The target is an NlpC/P60 family protein from Methylobacterium, possibly a single domain of it.

Target sequence: MTDPAAYVSARQGRPYTDTEHCWWLVREAQRDLFGRDVPAVLIAGALNARALVRAFHGHAERRNWRQTARPEHGAIVLMHKPGAHARAIHAGIYLALDGGGVFHTDTDHGVTFDGLFELSVRNWRAEFYVPLP

Starting antibody Fv, numbered sequentially along each chain: VH: EVKLQQSGAELARPGTSVKLSCKASGYTFTYFTIQWIKQRPGQGLEWIGAVSAGAGYTRFSQKFKGKATLTADKSSSTAYMQLSSLSSEDSAVYFCARHQPLEPRSSGYAFAYWGQGTSVTVSA VL: DIVMTQSQKFMSTSIGDRVSITCKASQNINKYLAWYQQKPGQSPKLLIYSASNRNTGVPDRFIGSESGTDFTLTISNMQSEDLADYFCQQLISSSSAFGAGTKLELK

Here is the predicted structure of the unmutated complex.
């Protein structure tokens, strides 16, 4: 399998686009780093909280994942702003690099890798999901 | 209106401690992190650390570990910084700050709201 | 250990000029860069975040740009109220390092 550090390094700074958005990056990384095929979400023109929530929480695939308090290498990360009642509006993948962090892409910075402290000061609250065997 | 109101000037002797406060209003205190920044006279800005009452964490610049203690009180919406073992190097203005509101999918933050600063003078 | 270098401590300028203040990062910071203005006796004021985004209420004459690890704050048509100290800050890591600052002065 591909080296996670090299994978991240090769992709940092790539722009966020309507086709290369947060969930697209999660799907690409799950396939390339972990051999996992996670379902597409409705992406074109629908990059909003409802689309992401419907894709993950309402999809049959959800039963193949369990929520965990502690992140693990390869966990899906769903993120929301403080005070946003029970809705994820962003996604990434947790990688055990440099003390642990989230690989994601955002509208201002493109593809980036943030430690959990950095995510918190960037006003993200994270939920972690790990695959069931 | 977001406001960060800092406590008044401190005059202290070497070897003692002071506790500075930063009272937040105009927003939900637990939704944001309070940052602390030092500025010595005629000099630049140094990041000290951050505290999040909502997430329950603190983080310090390596330089300030052991020097600064950061706490927060949710009931009064107030962040605190205690500086210990004061020396002349600690004479400075200390600011608290908070980042701007972020667009839904943005991680681009910077310190948009600043307290007025608290002057600490440590007599040599 | 990200170092932000503002190589010029002072810059002399005139009202109406185009002024460019530079800041260099010691490594890639993925546009996690802010610019602040500070006048004597005042708190810093945020001008630019994410390298190029103006904060609310900041005049159009303040322009942030980047090339690799080189970041530039440009003031087009400099005004008397723009005489101040200017600081850059990296925000990619928890160390949140600031540049040493550049003081903008009249000729």
């Amino acid at each position: 399998m591909t080296d996670p550090a090299a994978y991240v390094s090769a992709r940092q700074g790539r722009p966020y686009t309507d086709t290369e958005h947060c969930w697209w990056l999660v799907r690409e990384a799950q396939r390339d780093l972990f051999g996992r095929d996670v379902p597409a979400v409705l992406i074109a023109g629908a990059l909003n909280a409802r689309a992401l929530v419907r894709a993950f929480h309402g999809h049959a695939e959800r039963r193949n994942w369990r929520q965990t308090a502690r992140p693990e290498h390869g966990a899906i990360v769903l993120m929301h702003k403080p005070g946003a009642h029970a809705r994820a509006i962003h996604a990434g993948i947790y990688l055990a690099l440099d003390g642990g962090g989230v690989f994601h892409t955002d509208t201002d910075h493109g593809v980036t890798f943030d430690g959990l402290f950095e995510l918190s000061v960037r006003n993200w609250r994270a939920e972690f999901y790990v695959p069931l065997p | 209106e977001v406001k960060l109101q800092q406590s008044g000037a401190e005059l202290a002797r070497p070897g003692t401690s002071v506790k500075l406060s930063c009272k937040a209003s105009g927003y939900t205190f637990t939704y944001f992190t309070i940052q602390w920044i030092k500025q010595r006279p005629g000099q630049g800005l140094e990041w000290i650390g951050a505290v999040s009452a909502g997430a329950g964490y603190t983080r310090f610049s390596q330089k300030f570990k052991g020097k600064a203690t950061l706490t927060a009180d949710k009931s009064s919406s107030t962040a605190y910084m205690q500086l210990s073992s004061l020396s002349s190097e600690d004479s400075a203005v200390y600011f608290c700050a908070r980042h701007q509101p972020l667009e839904p999918r943005s991680s681009g933050y910077a310190f948009a709201y600043w307290g007025q600063g608290t002057s600490v003078t440590v007599s040599a | 250990d990200i170092v932000m270098t503002q190589s010029q401590k002072f810059m002399s300028t005139s009202i109406g000029d185009r002024v460019s203040i530079t800041c260099k990062a010691s490594q890639n910071i993925n546009k996690y860069l802010a610019w602040y203005q500070q006048k004597p006796g005042q708190s810093p004021k945020l001008l630019i975040y994410s390298a190029s985004n103006r904060n609310t209420g900041v005049p159009d004459r303040f322009i942030g740009s980047e090339s690799g690890t080189d970041f530039t704050l440009t003031i087009s048509n400099m005004q008397s109220e723009d005489l101040a100290d200017y600081f850059c800050q990296q925000l990619i890591s928890s160390s949140s390092a600031f540049g040493a600052g550049t003081k903008l002065e009249l000729k």

All structures and binding effects here are model predictions, so experiments could show something different.

What does changing heavy-chain Glu103 to Gln and Ser106 to Gln, both in CDR-H3, do to affinity?

Prediction: It lowers it sharply, and the starting design remains the parent. Glu103 only grazes target Lys81, while Ser106 hydrogen-bonds to target Asp108 and, through its backbone, to Lys81. The mutant cannot be placed reliably on the target, and neither change can be singled out.

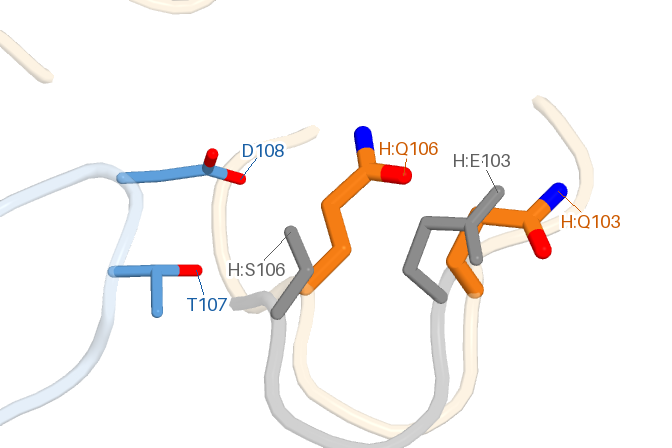
Heavy-chain Ser106 to Gln and Glu103 to Gln near target Thr107 and Asp108, with old side chains gray, new ones orange and target residues blue. In every panel, a dashed line is a polar contact in that particular model; the text follows the consensus of the predictions, so the two can differ.

Would heavy-chain Tyr31 to Asn and Ser107 to Asn be worth keeping?

Prediction: Yes, binding improves, and this mutant becomes the parent. In CDR-H3, Ser107 hydrogen-bonds to target Asp106 and rests against Arg122. Asn107 keeps both neighbors, touches target His104 and adds hydrogen bonds to Asp114 and Trp124. Its amide reaches farther and can both donate and accept, which probably suits this polar pocket. In CDR-H1, Asn31 holds on to target Pro82 but gives up Gly83. The pair shares the credit.

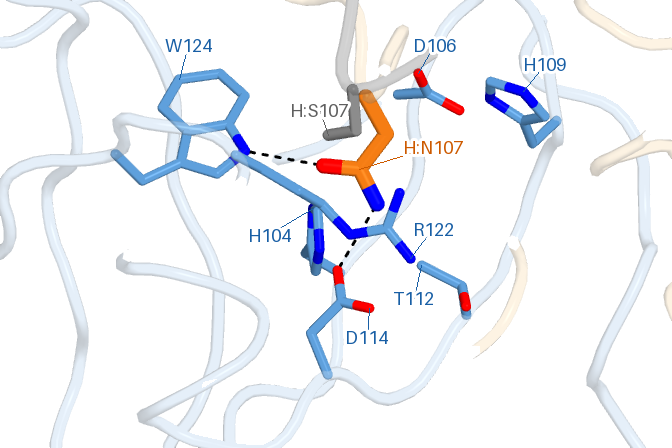
Heavy-chain Ser107 to Asn among target His104, Asp106, Asp114, Arg122 and Trp124.

Should we worry that heavy-chain Ser106 to Gln with light-chain Tyr32 to Phe might wreck binding?

Prediction: No, they should enhance it, and both pass into the new parent. Phe32, in CDR-L1, still lies against target His109 and Arg122, though without the hydroxyl that bonded to Thr112. Gln106 keeps the backbone bond to target Lys81 and loses the bond to Asp108. These losses do not explain the gain, but Gln106 is evidently acceptable in this setting.

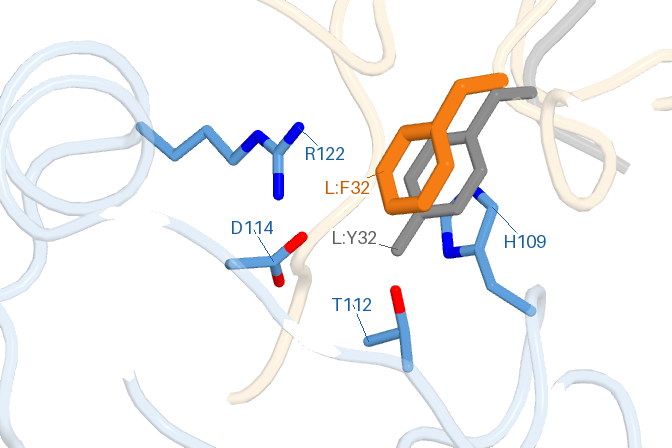
Light-chain Tyr32 to Phe beside target His109, Thr112, Asp114 and Arg122.

Would a mutant with heavy-chain Leu102 to Lys and light-chain Ser93 to Asp bind less well than the parent?

Prediction: Yes, far less well, with no dependable binding arrangement. Leu102 leans on target Arg122, and Ser93, in CDR-L3, brushes target Glu118. Each change would put a charge beside a like charge, so repulsion at either site is plausible.

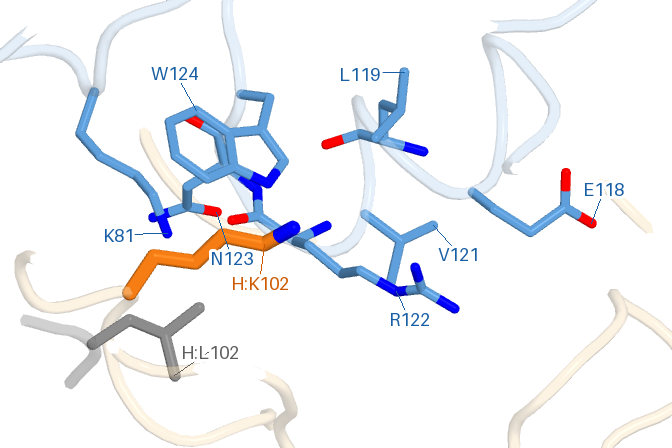
Heavy-chain Leu102 to Lys, overlaid on the parent's pose, near target Lys81, Arg122 and Asn123.

How does heavy-chain Asn107 to Val affect affinity?

Prediction: It lowers it greatly, leaving the mutant's position on the target uncertain. Asn107 hydrogen-bonds to target Asp106, Asp114 and Trp124. The branched, nonpolar side chain of valine cannot do this, and probably leaves those polar groups without a partner.

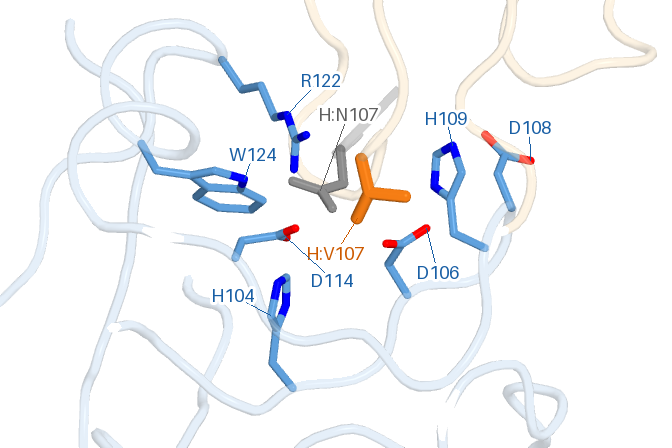
Heavy-chain Asn107 to Val, overlaid on the parent's pose, among target Asp106, Asp114 and Trp124.

If light-chain Phe32 to Tyr and Ile92 to Ser were adopted, would they be worth keeping?

Prediction: No, binding declines steeply. Tyr32 keeps the ring contacts and hydrogen-bonds to target Thr112 and Asp114. Ser92, however, loses the backbone bond that Ile92 makes to target Arg122, and nearby light-chain Ser94 lets go of target Phe117 and a bond to Glu118. A disturbed CDR-L3 may outweigh the new bonds, though the changes are not separated.

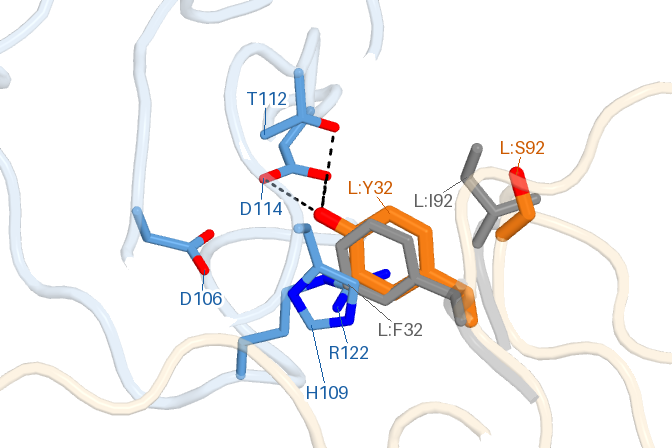
Light-chain Phe32 to Tyr and Ile92 to Ser near target His109, Thr112, Asp114 and Arg122.

Is there reason to fear that heavy-chain Phe32 to Leu will harm binding?

Prediction: Yes, it worsens considerably. Either residue only skims target Asn123, but with leucine, heavy-chain Asn31 and His99 both lose their hydrogen bonds to it. The ring in CDR-H1 may serve to hold its neighbors in place.

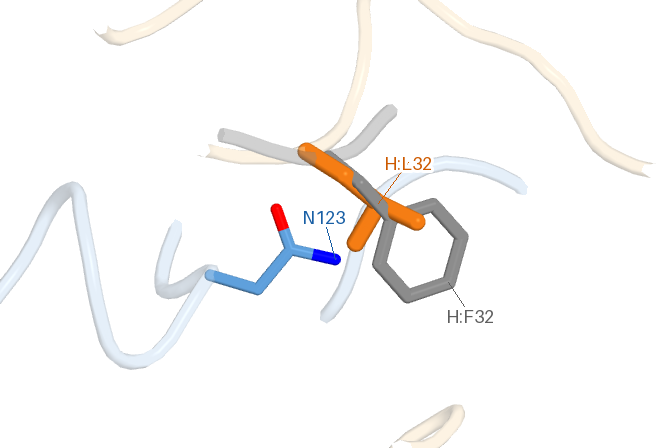
Heavy-chain Phe32 to Leu beside target Asn123.

Would heavy-chain Asn31 to Thr with light-chain Ser50 to Lys bind less well than the parent?

Prediction: Yes, much less well, and no trustworthy complex emerges. Asn31 touches target Pro82 and bonds through its backbone to Asn123, while Ser50, in CDR-L2, hydrogen-bonds to target His109. A long lysine may not fit there, though the branched threonine could also be responsible.

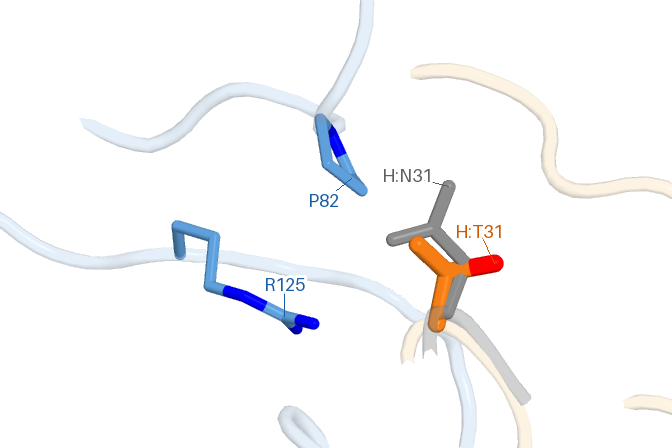
Heavy-chain Asn31 to Thr, overlaid on the parent's pose, near target Pro82 and Arg125.

What happens to affinity with heavy-chain Arg59 to Tyr?

Prediction: It falls sharply, and the mutant has no well-defined placement. Arg59, in CDR-H2, lies against target Phe117 and forms a salt bridge with Glu118. Tyrosine might offer similar packing, but it lacks the charge and flexibility that seem to suit this helix.

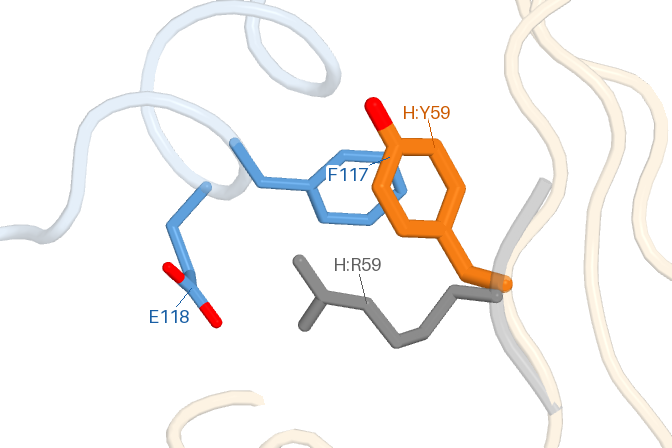
Heavy-chain Arg59 to Tyr, overlaid on the parent's pose, beside target Phe117 and Glu118.

Would light-chain Ile92 to Lys be worth adopting?

Prediction: Yes, binding improves, making this mutant the parent. Lys92 preserves the backbone bond to target Arg122, and adds a salt bridge with Asp114 and a hydrogen bond to the Phe113 backbone. Its long, positively charged side chain appears to reach partners that isoleucine leaves unused.

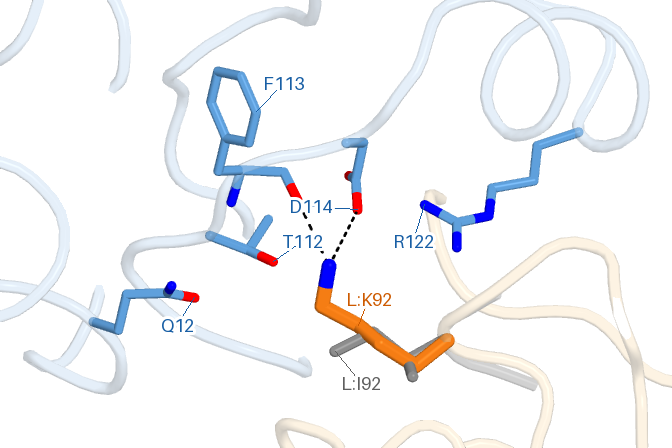
Light-chain Ile92 to Lys near target Phe113, Asp114 and Arg122.

Should we be concerned about heavy-chain Leu102 to Ala with light-chain Phe32 to Trp?

Prediction: Yes, binding gets much worse. Trp32 still meets target His109 and Arg122, but Ala102 trades Arg122 for target Lys81 and Asn123. Heavy-chain Asn107 also loses its bonds to target Asp114 and Arg122. Either the larger ring or the missing leucine could be unsettling that pocket.

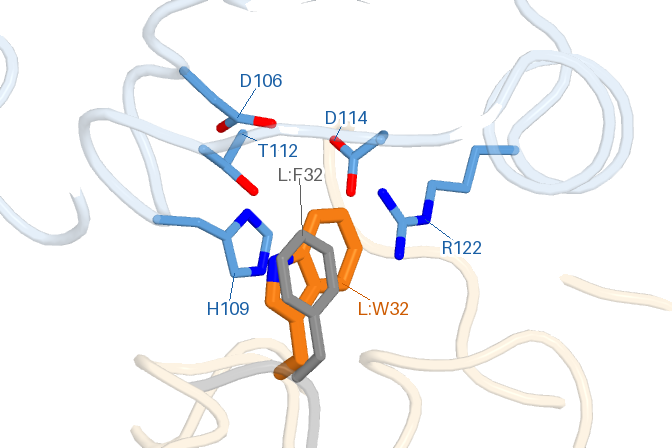
Light-chain Phe32 to Trp beside target His109, Asp114 and Arg122.

Would heavy-chain Phe32 to Thr with light-chain Lys31 to Gln make a weaker binder?

Prediction: Yes, far weaker, with no reliable docking. In this parent, Phe32 rests on target Asn123, while Lys31 sits at the fringe of target Asp108 and His109. Losing the ring fits the earlier leucine result, but removing a positive charge near Asp108 may contribute.

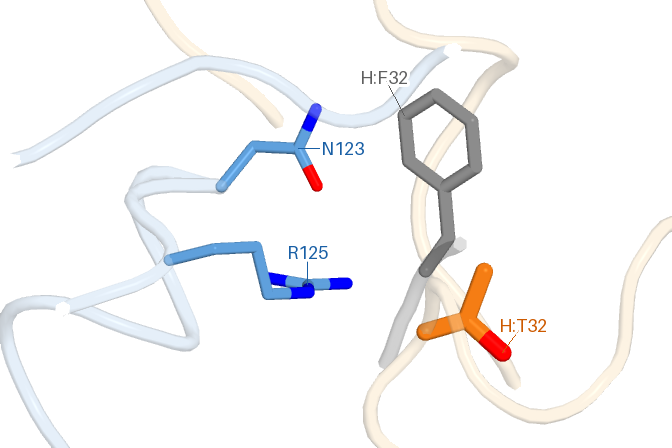
Heavy-chain Phe32 to Thr, overlaid on the parent's pose, near target Asn123 and Arg125.

What does light-chain Ser50 to Leu do to affinity?

Prediction: It lowers it substantially. Leu50 presses against target Asp108 and His109 but cannot replace the serine's hydrogen bond to His109, and light-chain Asn53 loses its bond to Asp108. This polar loop seems to prefer a small polar partner to added nonpolar bulk.

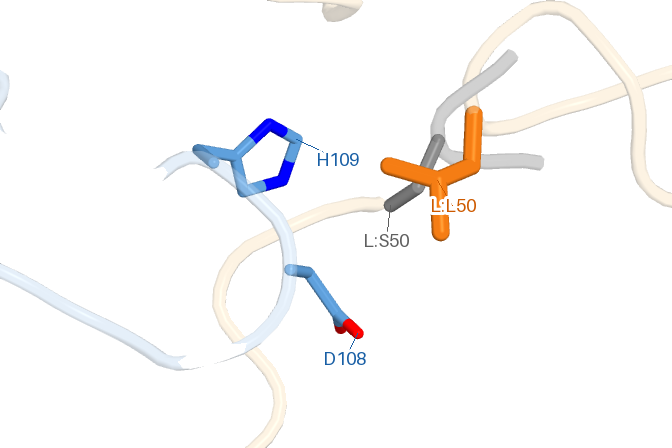
Light-chain Ser50 to Leu beside target Asp108 and His109.

Is heavy-chain Gly108 to Ser a change to keep?

Prediction: No, binding declines. Gly108, in CDR-H3, is in faint contact with target His109, and serine adds only glancing contacts with Asp108 and Arg122. These do not explain the drop, although the loop may benefit from glycine's backbone freedom.

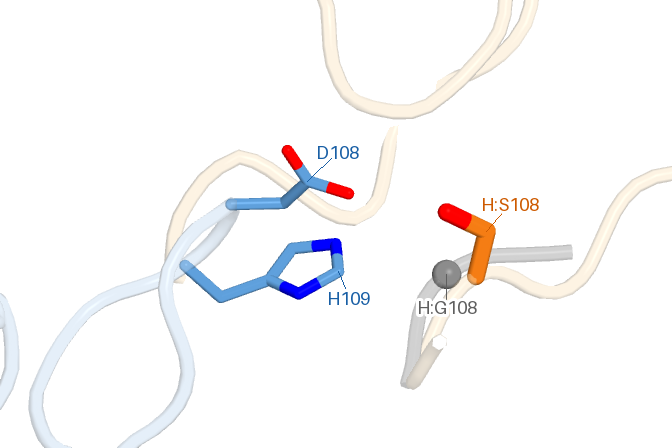
Heavy-chain Gly108 to Ser near target Asp108 and His109.

Might light-chain Phe32 to Arg with Ser93 to Gly spoil binding?

Prediction: Yes, it suffers badly, and the complex becomes uncertain. Arginine replaces the ring against target His109 and Arg122 with a charge that could repel the latter. Ser93 hardly meets target Glu118, but glycine there might loosen CDR-L3.

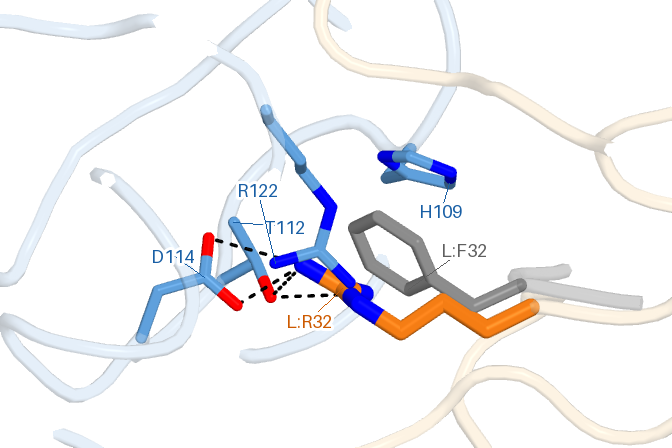
Light-chain Phe32 to Arg near target His109, Asp114 and Arg122.

Would light-chain Phe32 to Ser alone bind less well than the parent?

Prediction: Yes, far less well, with no convincing fit to the target. Serine is probably too small to cover target His109 and Arg122 as the ring does. With nothing else changed, this is the clearest sign that the ring matters.

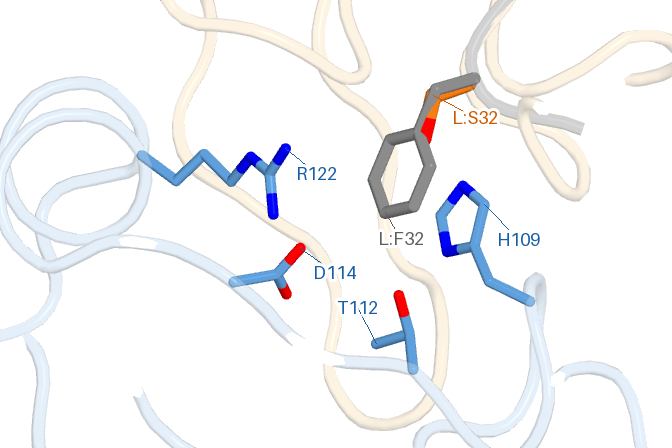
Light-chain Phe32 to Ser, overlaid on the parent's pose, beside target His109 and Arg122.

How does affinity respond to heavy-chain Asn107 to Ser?

Prediction: It goes down. Ser107 still touches target Arg122 but makes none of the asparagine's hydrogen bonds to Asp106, Asp114, Arg122 or Trp124. The penalty is milder than valine's in an earlier parent, suggesting that the pocket tolerates a small polar residue but rewards the amide's reach.

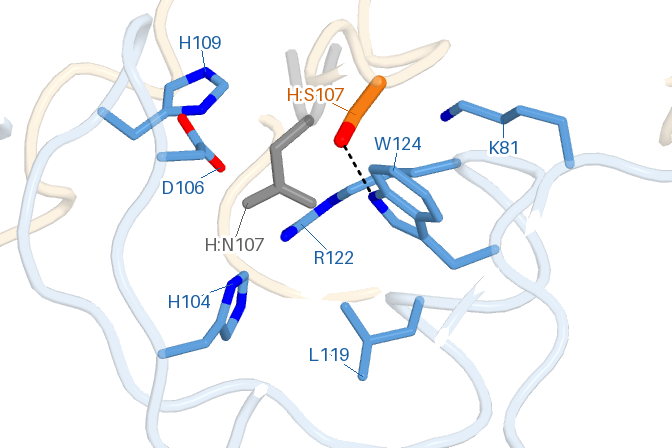
Heavy-chain Asn107 to Ser among target Asp106, Arg122 and Trp124.

The best design overall carries heavy-chain Tyr31 to Asn, Ser106 to Gln and Ser107 to Asn, with light-chain Tyr32 to Phe and Ile92 to Lys. It is predicted to bind far better than the starting design, through a confidently modelled interface.

Final sequence: VH: EVKLQQSGAELARPGTSVKLSCKASGYTFTNFTIQWIKQRPGQGLEWIGAVSAGAGYTRFSQKFKGKATLTADKSSSTAYMQLSSLSSEDSAVYFCARHQPLEPRQNGYAFAYWGQGTSVTVSA VL: DIVMTQSQKFMSTSIGDRVSITCKASQNINKFLAWYQQKPGQSPKLLIYSASNRNTGVPDRFIGSESGTDFTLTISNMQSEDLADYFCQQLKSSSSAFGAGTKLELK

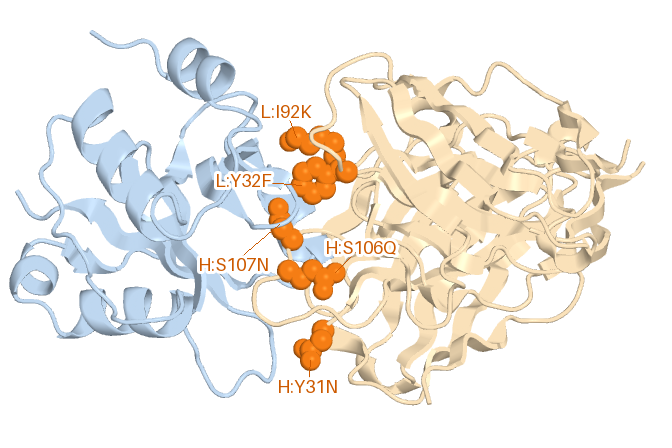
The final complex, with the target pale blue, the binder pale orange and side chains that differ from the start as orange spheres.

The predictions favor a binder that surrounds target Arg122 and satisfies the polar groups nearby. That means an amide at heavy-chain 107 for target Asp106, Asp114 and Trp124, a long positive side chain at light-chain 92 for Asp114, and a phenyl ring at light-chain 32 against His109 and Arg122. Heavy-chain Leu102 and Tyr109 complete the packing around Arg122.

Around this center, they favor a small hydrogen-bonding residue at light-chain 50 for target His109, an aromatic ring at heavy-chain 32 beside Asn123, arginine at heavy-chain 59 by Phe117 and Glu118, and glycine at heavy-chain 108. They argue against nonpolar replacements at heavy-chain 107 and light-chain 50, against removing either ring at position 32 and, more tentatively because those changes come in pairs, against placing like charges beside target Arg122 or Glu118.